A tyrosine on a helical face, flanked by a leucine and an alanine and with charged residues nearby, marks the site in question. The target is an RNA polymerase sigma-70 region 2 domain-containing protein from an unclassified Gemmatimonadota bacterium, possibly just one domain of it, and the binder is a 121-residue nanobody. Every structure and effect on binding here is a prediction, presumably a reasonable guess but never a measurement.

The target sequence: MTQPLTPDACLVERMAAGDRGAGQELAERHRLSVYARVYAMLIDPGAAEQVVVQTFDQAWRSAREFKASAASPLAWLVGIARGLAERRKRWMARSDSPIEPPRS

The starting nanobody: QVQLVESGGGMVQPGGSLRLSCAASGFTLSGSLMHWVRRAPGKGPEWVSTILDSDGFISYADSVEGRFTISRDNAKNTLYLQMNSLKPEDTALYYCAKVVFTRSGTPTPYWGQGTQVTVSS

Numbering runs sequentially along each chain and follows no antibody scheme. In the starting model, the binder's Leu33 in CDR1 and Phe101 and Pro107 in CDR3 gather around that tyrosine, target Tyr35. From CDR2, Leu52, Asp55 and Phe57 cover target Leu32, Ser33, Ala36 and Arg37, while the binder's His35 and framework Trp47 meet target Tyr39. Each round starts from the parent sequence, meaning the best design so far, and is compared with it.

Round 1 puts isoleucine in place of Gly31, tryptophan in place of Leu52, arginine in place of Val99 and tyrosine in place of Pro107, and is predicted to impair binding severely. All four binder positions lie near target Leu32 or Tyr35, and all grow larger. Crowding is plausible, but the variant cannot be placed reliably and no single substitution can be blamed.

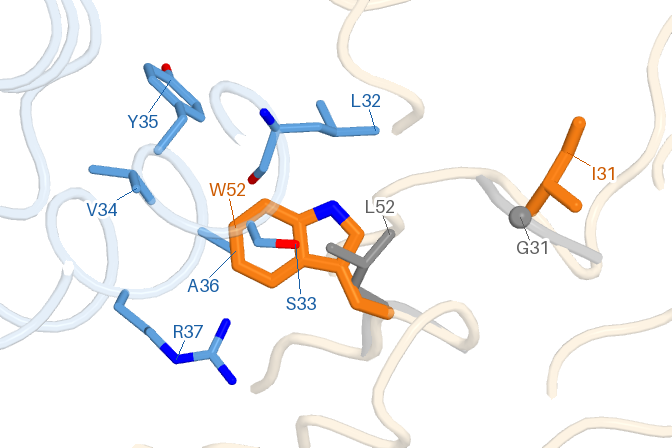
Tryptophan in place of Leu52 and isoleucine in place of Gly31 are overlaid on the earlier pose beside target Leu32 to Arg37, with old side chains gray, new ones orange and target residues blue. Only one of the repeated predictions is pictured each time, with dashes for its possible hydrogen bonds; the description keeps to bonds found in a majority of the models.

In round 2, lysine in place of Thr106 in CDR3 is predicted to improve binding. The threonine only grazes target Glu49, whereas the lysine lies against it, probably helped by their opposite charges. Elsewhere, binder Arg39 loses its like-charge approach to target Arg103, which may also contribute. Lys106 is carried forward.

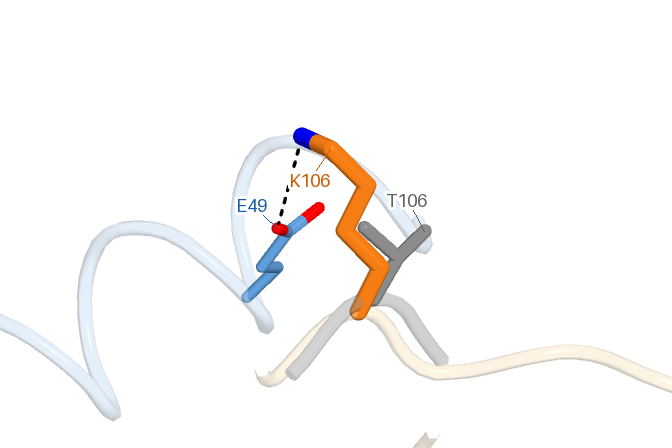
Lysine in place of Thr106 is shown with target Glu49.

Round 3, with phenylalanine in place of Val99 in CDR3, is predicted to be deleterious. The valine rests on target Tyr35, and the ring keeps that contact while reaching target Tyr39 and Pro45. The added contacts do not explain the loss, though the ring may be too bulky here.

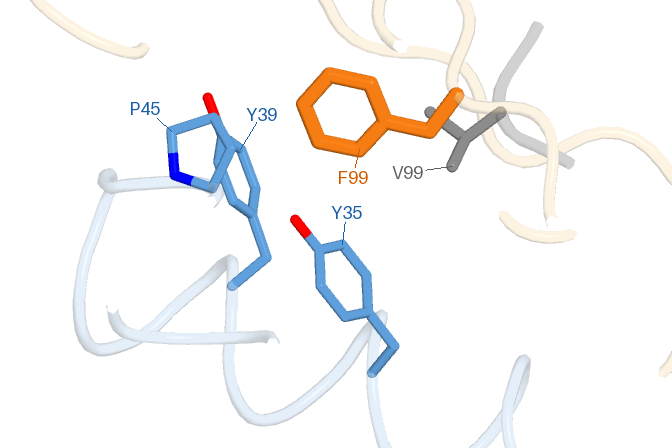
Phenylalanine in place of Val99 is shown with target Tyr35, Tyr39 and Pro45.

Glutamine in place of Thr102, in round 4, is predicted to impair binding. This CDR3 threonine just brushes target Arg31, and the glutamine finds no lasting partner. Other binder residues pick up contacts, so the cause is unclear.

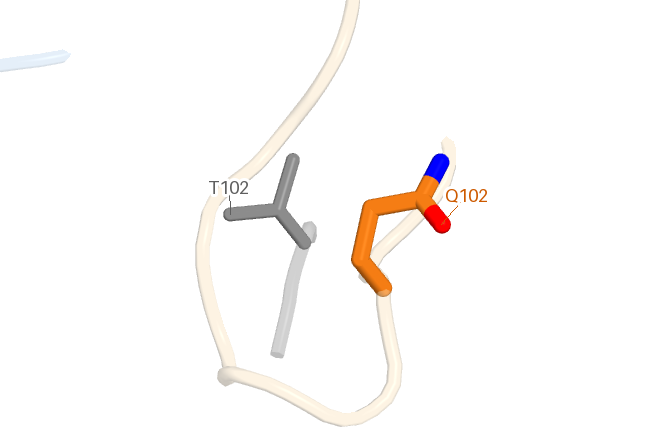
Glutamine in place of Thr102 is shown with the old binder overlaid on the new pose and no target residue near enough to draw.

Round 5 tries arginine in place of Leu52 in CDR2, which is predicted to be strongly deleterious. The leucine sits against target Leu32 and Ser33, and with arginine no dependable complex emerges. A long, charged side chain is probably hard to accommodate against the target's leucine.

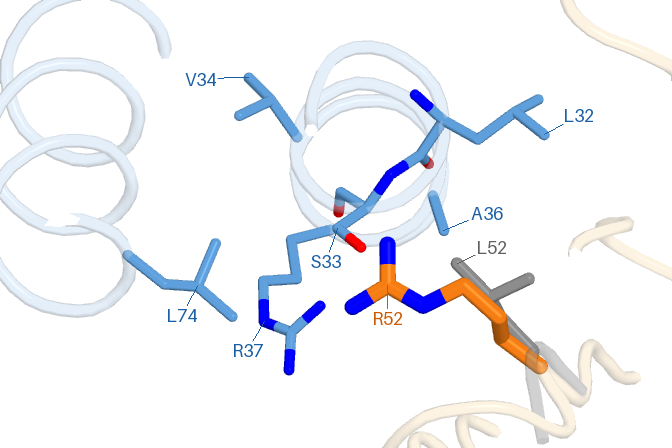
Arginine in place of Leu52 is overlaid on the earlier pose near target Leu32, Ser33, Ala36 and Arg37.

In round 6, isoleucine in place of Pro107 in CDR3 is predicted to be beneficial. Both residues lie against target Tyr35 and Glu49, while binder Trp47 eases away from target Ala40 and binder Lys106 from target Glu49. The contacts give no clear reason, but a branched side chain or a freer backbone may fit better. Ile107 joins the parent sequence.

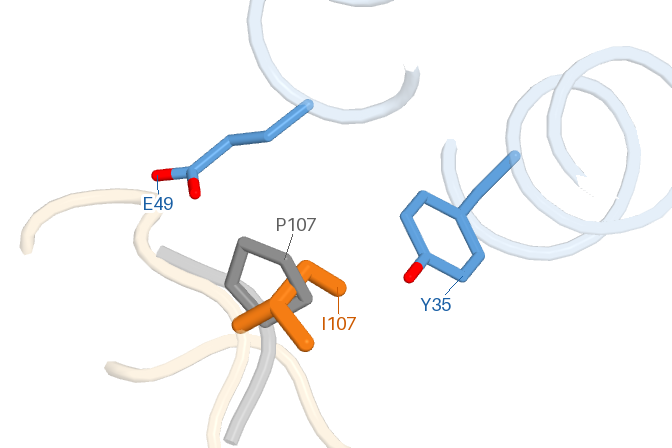
Isoleucine in place of Pro107 is shown with target Tyr35 and Glu49, the old binder overlaid on the new pose.

Round 7 places arginine in place of Gly105 in CDR3 and is predicted to impair binding. Like the glycine, the arginine only skims target Arg31 and Glu49, adding a faint touch on target Val53. The loop may be giving up glycine's flexibility for little return.

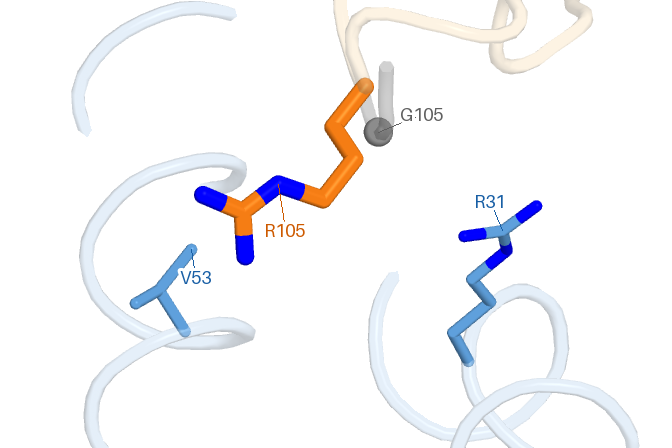
Arginine in place of Gly105 is shown with target Arg31 and Val53.

Glutamate in place of Phe57 in CDR2, in round 8, is predicted to impair binding greatly. The ring covers target Ala36, Arg37 and Ala40. The glutamate instead makes a hydrogen bond to target Ser33 and a salt bridge to Arg37, exactly the interactions that binder Asp55 now loses. The binder thus appears to surrender a nonpolar cover with no net polar gain.

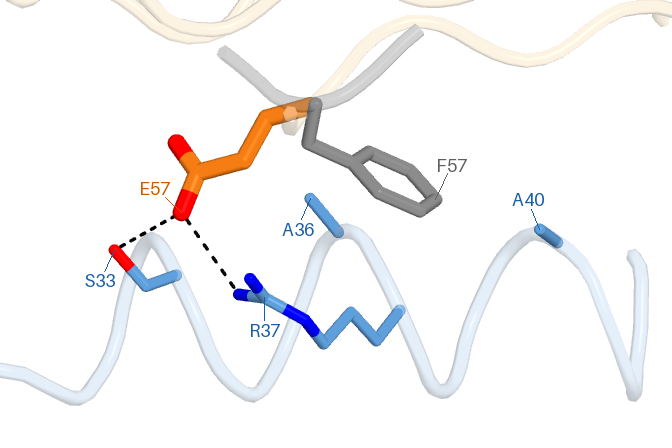
Glutamate in place of Phe57 is shown with target Ser33, Ala36, Arg37 and Ala40.

In round 9, methionine in place of Thr50 in CDR2 is predicted to be neutral. The threonine scarcely reaches target Ala36, while the methionine lies across target Ala36, Tyr39 and Ala40. The cost of ordering a flexible chain may cancel the extra packing, and Thr50 stays.

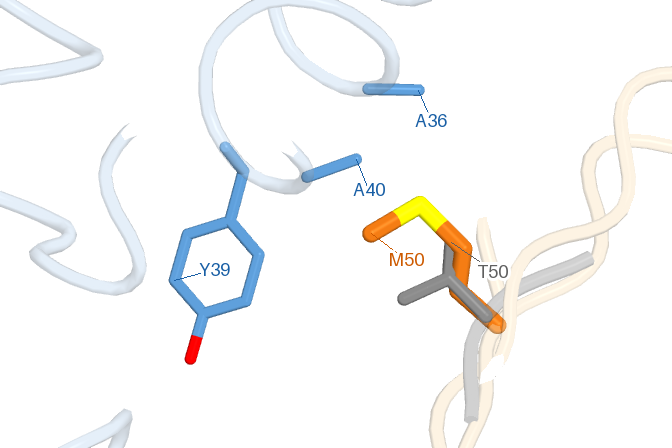
Methionine in place of Thr50 is shown with target Ala36, Tyr39 and Ala40.

Round 10 brings methionine in place of Leu33 in CDR1, which is predicted to be deleterious. In this parent sequence the leucine contacts target Leu32 and Ala36, and the methionine adds target Tyr35. That does not account for the result, although leucine's branched shape may suit the surface better.

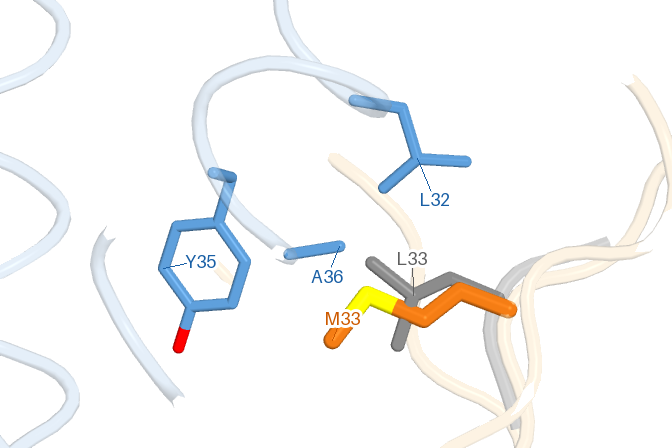
Methionine in place of Leu33 is shown with target Leu32, Tyr35 and Ala36.

Tryptophan in place of Phe57, in round 11, is predicted to be neutral. The larger ring still covers target Ala36 and Arg37, though no longer Ala40, suggesting that either aromatic face can serve. The parent sequence keeps Phe57.

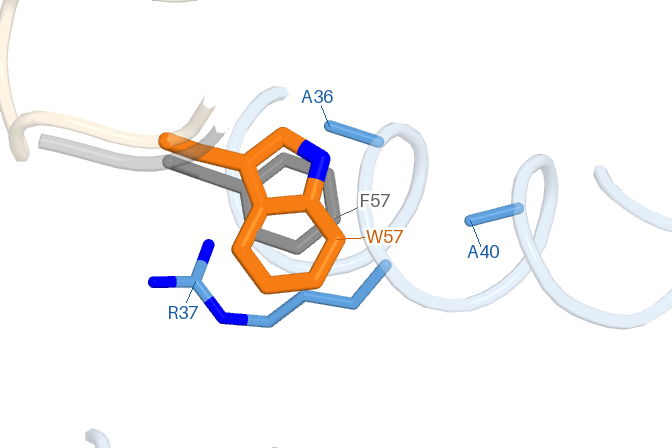
Tryptophan in place of Phe57 is shown with target Ala36, Arg37 and Ala40.

Round 12 combines leucine in place of Gly31, tyrosine in place of Asp55, serine in place of Phe57 and asparagine in place of Ser59, and is predicted to be strongly deleterious. No trustworthy pose results. Binder Gly31 and Ser59 have only marginal contacts, so removing both the acid and the ring from target Arg37 is a likely cause, though the substitutions cannot be separated.

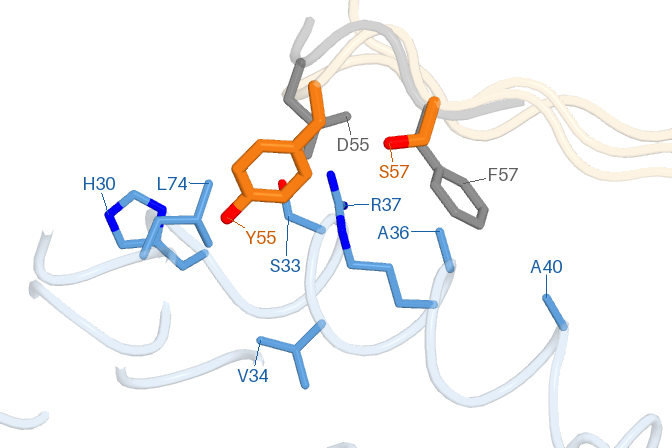
Tyrosine in place of Asp55 and serine in place of Phe57 are overlaid on the earlier pose near target Ser33, Ala36, Arg37 and Leu74.

In round 13, tyrosine in place of Lys106 is predicted to impair binding. The lysine by now only brushes target Glu49. The tyrosine contacts target Arg31, Leu32, Tyr35 and Glu49 and hydrogen-bonds to the backbone of the first two. However, the pose shifts, and binder Phe101 and Ile107 both leave target Tyr35, so the new ring seems to displace better contacts.

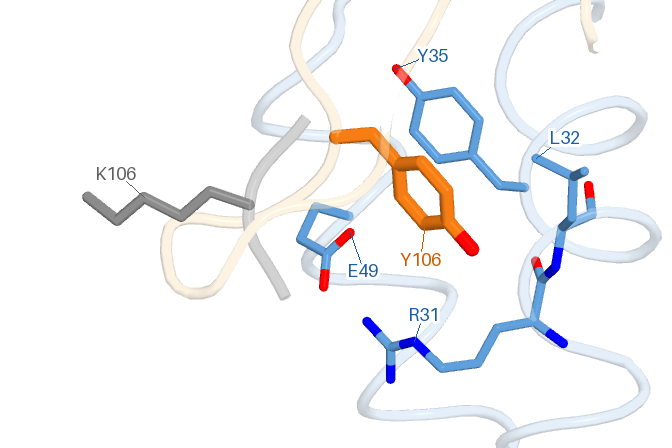
Tyrosine in place of Lys106 is shown with target Arg31, Leu32, Tyr35 and Glu49, the old binder overlaid on the new pose.

Round 14 combines valine in place of Leu52, glycine in place of Ser54, arginine in place of Gly105 and threonine in place of Ile107, and is predicted to improve binding. The valine keeps target Leu32 and trades Ser33 for Ala36, while binder position 54 has no steady contact before or after. The arginine now rests on target Val53. The threonine preserves the packing against target Tyr35 and Glu49 and hydrogen-bonds to that glutamate through both side chain and backbone. Binder Lys106 also returns to target Glu49, and binder Asp55 reaches target Leu74.

A hydroxyl and a backbone amide are good partners for a carboxylate, which makes an attractive explanation, but no substitution can take the credit alone. Arg105 by itself is predicted to be deleterious, so it either depends on its new neighbours or is carried by them. All four enter the parent sequence.

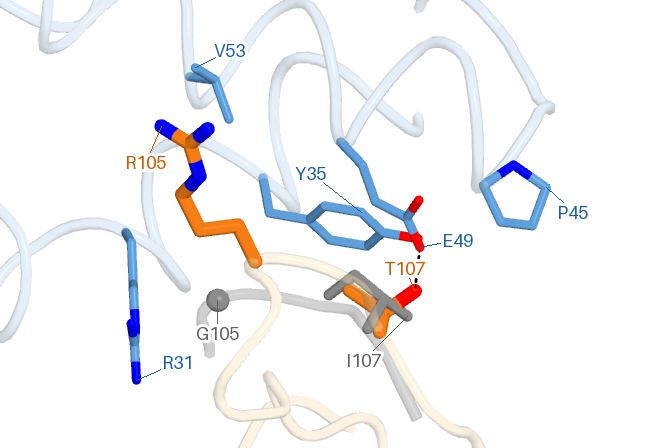
Threonine in place of Ile107 and arginine in place of Gly105 are shown with target Arg31, Tyr35, Pro45, Glu49 and Val53.

Arginine in place of Thr107, in round 15, is predicted to impair binding sharply. Despite its complementary charge, it hardly meets target Glu49, and the hydrogen bonds and the packing on target Tyr35 disappear. A compact fit seems to matter more here than charge.

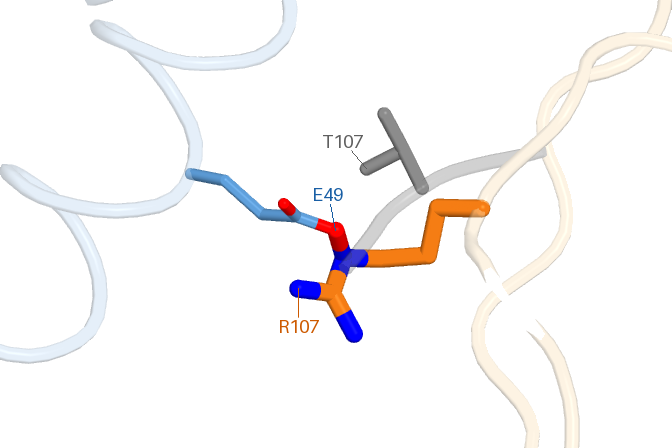
Arginine in place of Thr107 is shown with target Glu49, the old binder overlaid on the new pose.

In round 16, serine in place of Phe57 is predicted to be highly deleterious. Without the ring over target Ala36 and Arg37, the nanobody has no reliable placement. Taken with the glutamate and tryptophan variants, this points to a need for a broad nonpolar face.

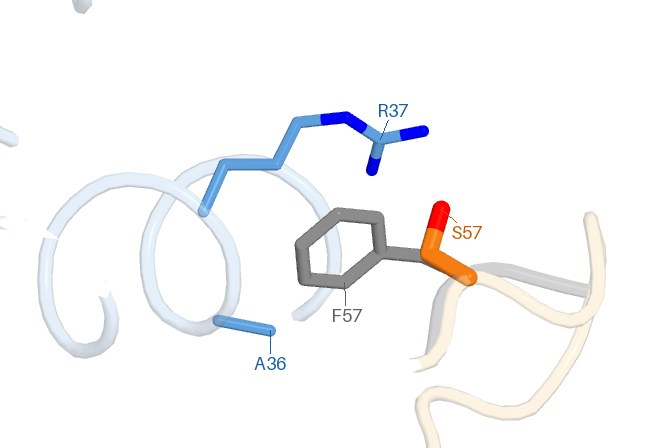
Serine in place of Phe57 is overlaid on the earlier pose beside target Ala36 and Arg37.

Round 17 has tyrosine in place of Phe57, alanine in place of Phe101, threonine in place of Lys106 and isoleucine in place of Thr107, and is predicted to impair binding severely. The tyrosine keeps the old ring's contacts. Binder Phe101 spans target Arg31, Leu32, Tyr35 and Val52, of which alanine retains only Leu32. The new threonine takes over hydrogen bonding to target Glu49, while the isoleucine comes away from the surface. The damage probably lies in CDR3, but cannot be apportioned.

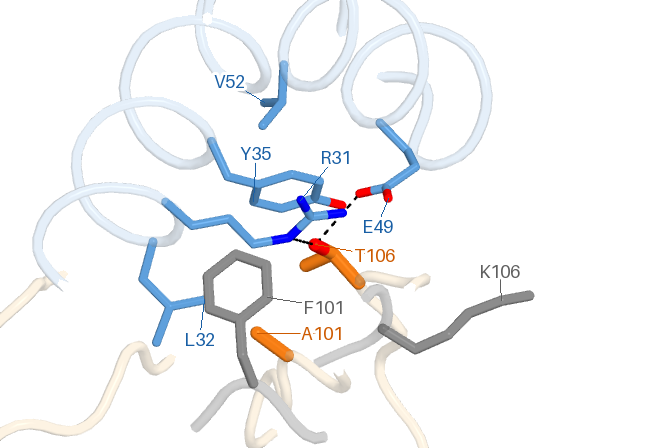
Alanine in place of Phe101 and threonine in place of Lys106 are shown with target Arg31, Leu32, Tyr35, Glu49 and Val52.

Aspartate in place of Phe101, in round 18, is predicted to be strongly deleterious. All the ring's contacts vanish, presumably because a short, charged group cannot fill that largely nonpolar patch. Binder Arg105 and Lys106 lose their packing too, and binder Arg103 comes close to the like-charged target Arg31.

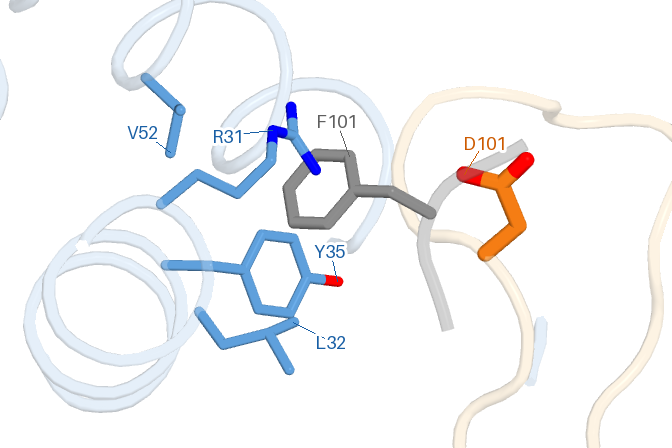
Aspartate in place of Phe101 is shown with target Arg31, Leu32, Tyr35 and Val52.

Round 19 puts isoleucine in place of Phe101, threonine in place of Lys106, proline in place of Thr107 and aspartate in place of Pro109, and is predicted to impair binding greatly. The isoleucine holds only target Tyr35, and the threonine leaves target Glu49. The proline still touches that glutamate but cannot donate hydrogen bonds. The aspartate gains a hydrogen bond to target Tyr39, yet the pose shifts and binder Trp47 loses target Tyr39 and Ile43. Any of these losses could contribute.

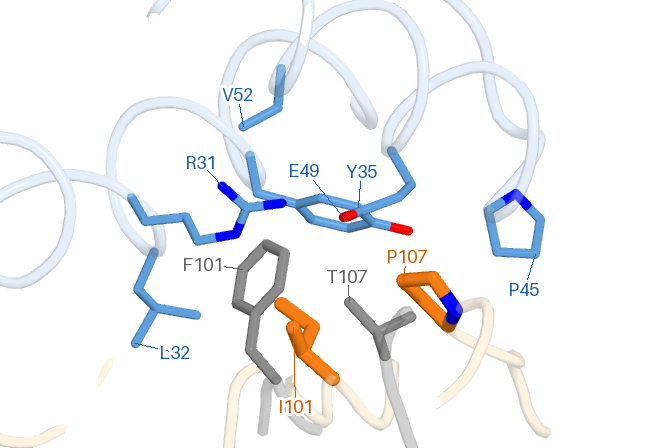
Proline in place of Thr107 and isoleucine in place of Phe101 are shown with target Arg31, Leu32, Tyr35, Pro45, Glu49 and Val52.

The best design is the one from round 14, predicted to bind far better than the start. It carries Val52, Gly54, Arg105, Lys106 and Thr107.

Its sequence: QVQLVESGGGMVQPGGSLRLSCAASGFTLSGSLMHWVRRAPGKGPEWVSTIVDGDGFISYADSVEGRFTISRDNAKNTLYLQMNSLKPEDTALYYCAKVVFTRSRKTTPYWGQGTQVTVSS

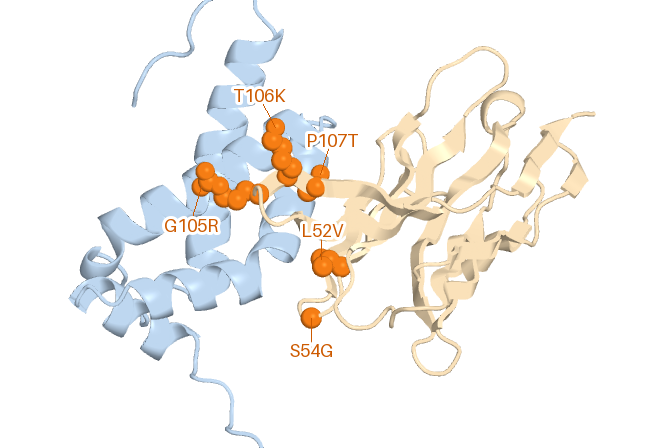
The whole final complex is shown with the target pale blue, the binder pale orange and side chains that differ from the start as orange spheres.

The predictions favor a binder with two aromatic anchors: phenylalanine at 101 against target Arg31, Leu32, Tyr35 and Val52, and phenylalanine or tryptophan at 57 over target Ala36 and Arg37. Between them, they favor modest branched side chains against target Leu32, namely leucine at binder position 33 and valine or leucine at 52. Binder Asp55 pairs with target Ser33 and Arg37, and binder His35 and Trp47 rest on target Tyr39, though none of these three is tested alone. Around target Glu49, the preferred arrangement is lysine at 106 and a compact residue at 107, with hydrogen-bonding threonine in the best combination.

The predictions disfavor small or acidic replacements for the anchors, arginine at binder positions 52 and 107, and added rings at 99 and 106. Extra contacts alone are a poor guide on this surface, especially when a new side chain takes them from a neighbour that already makes them.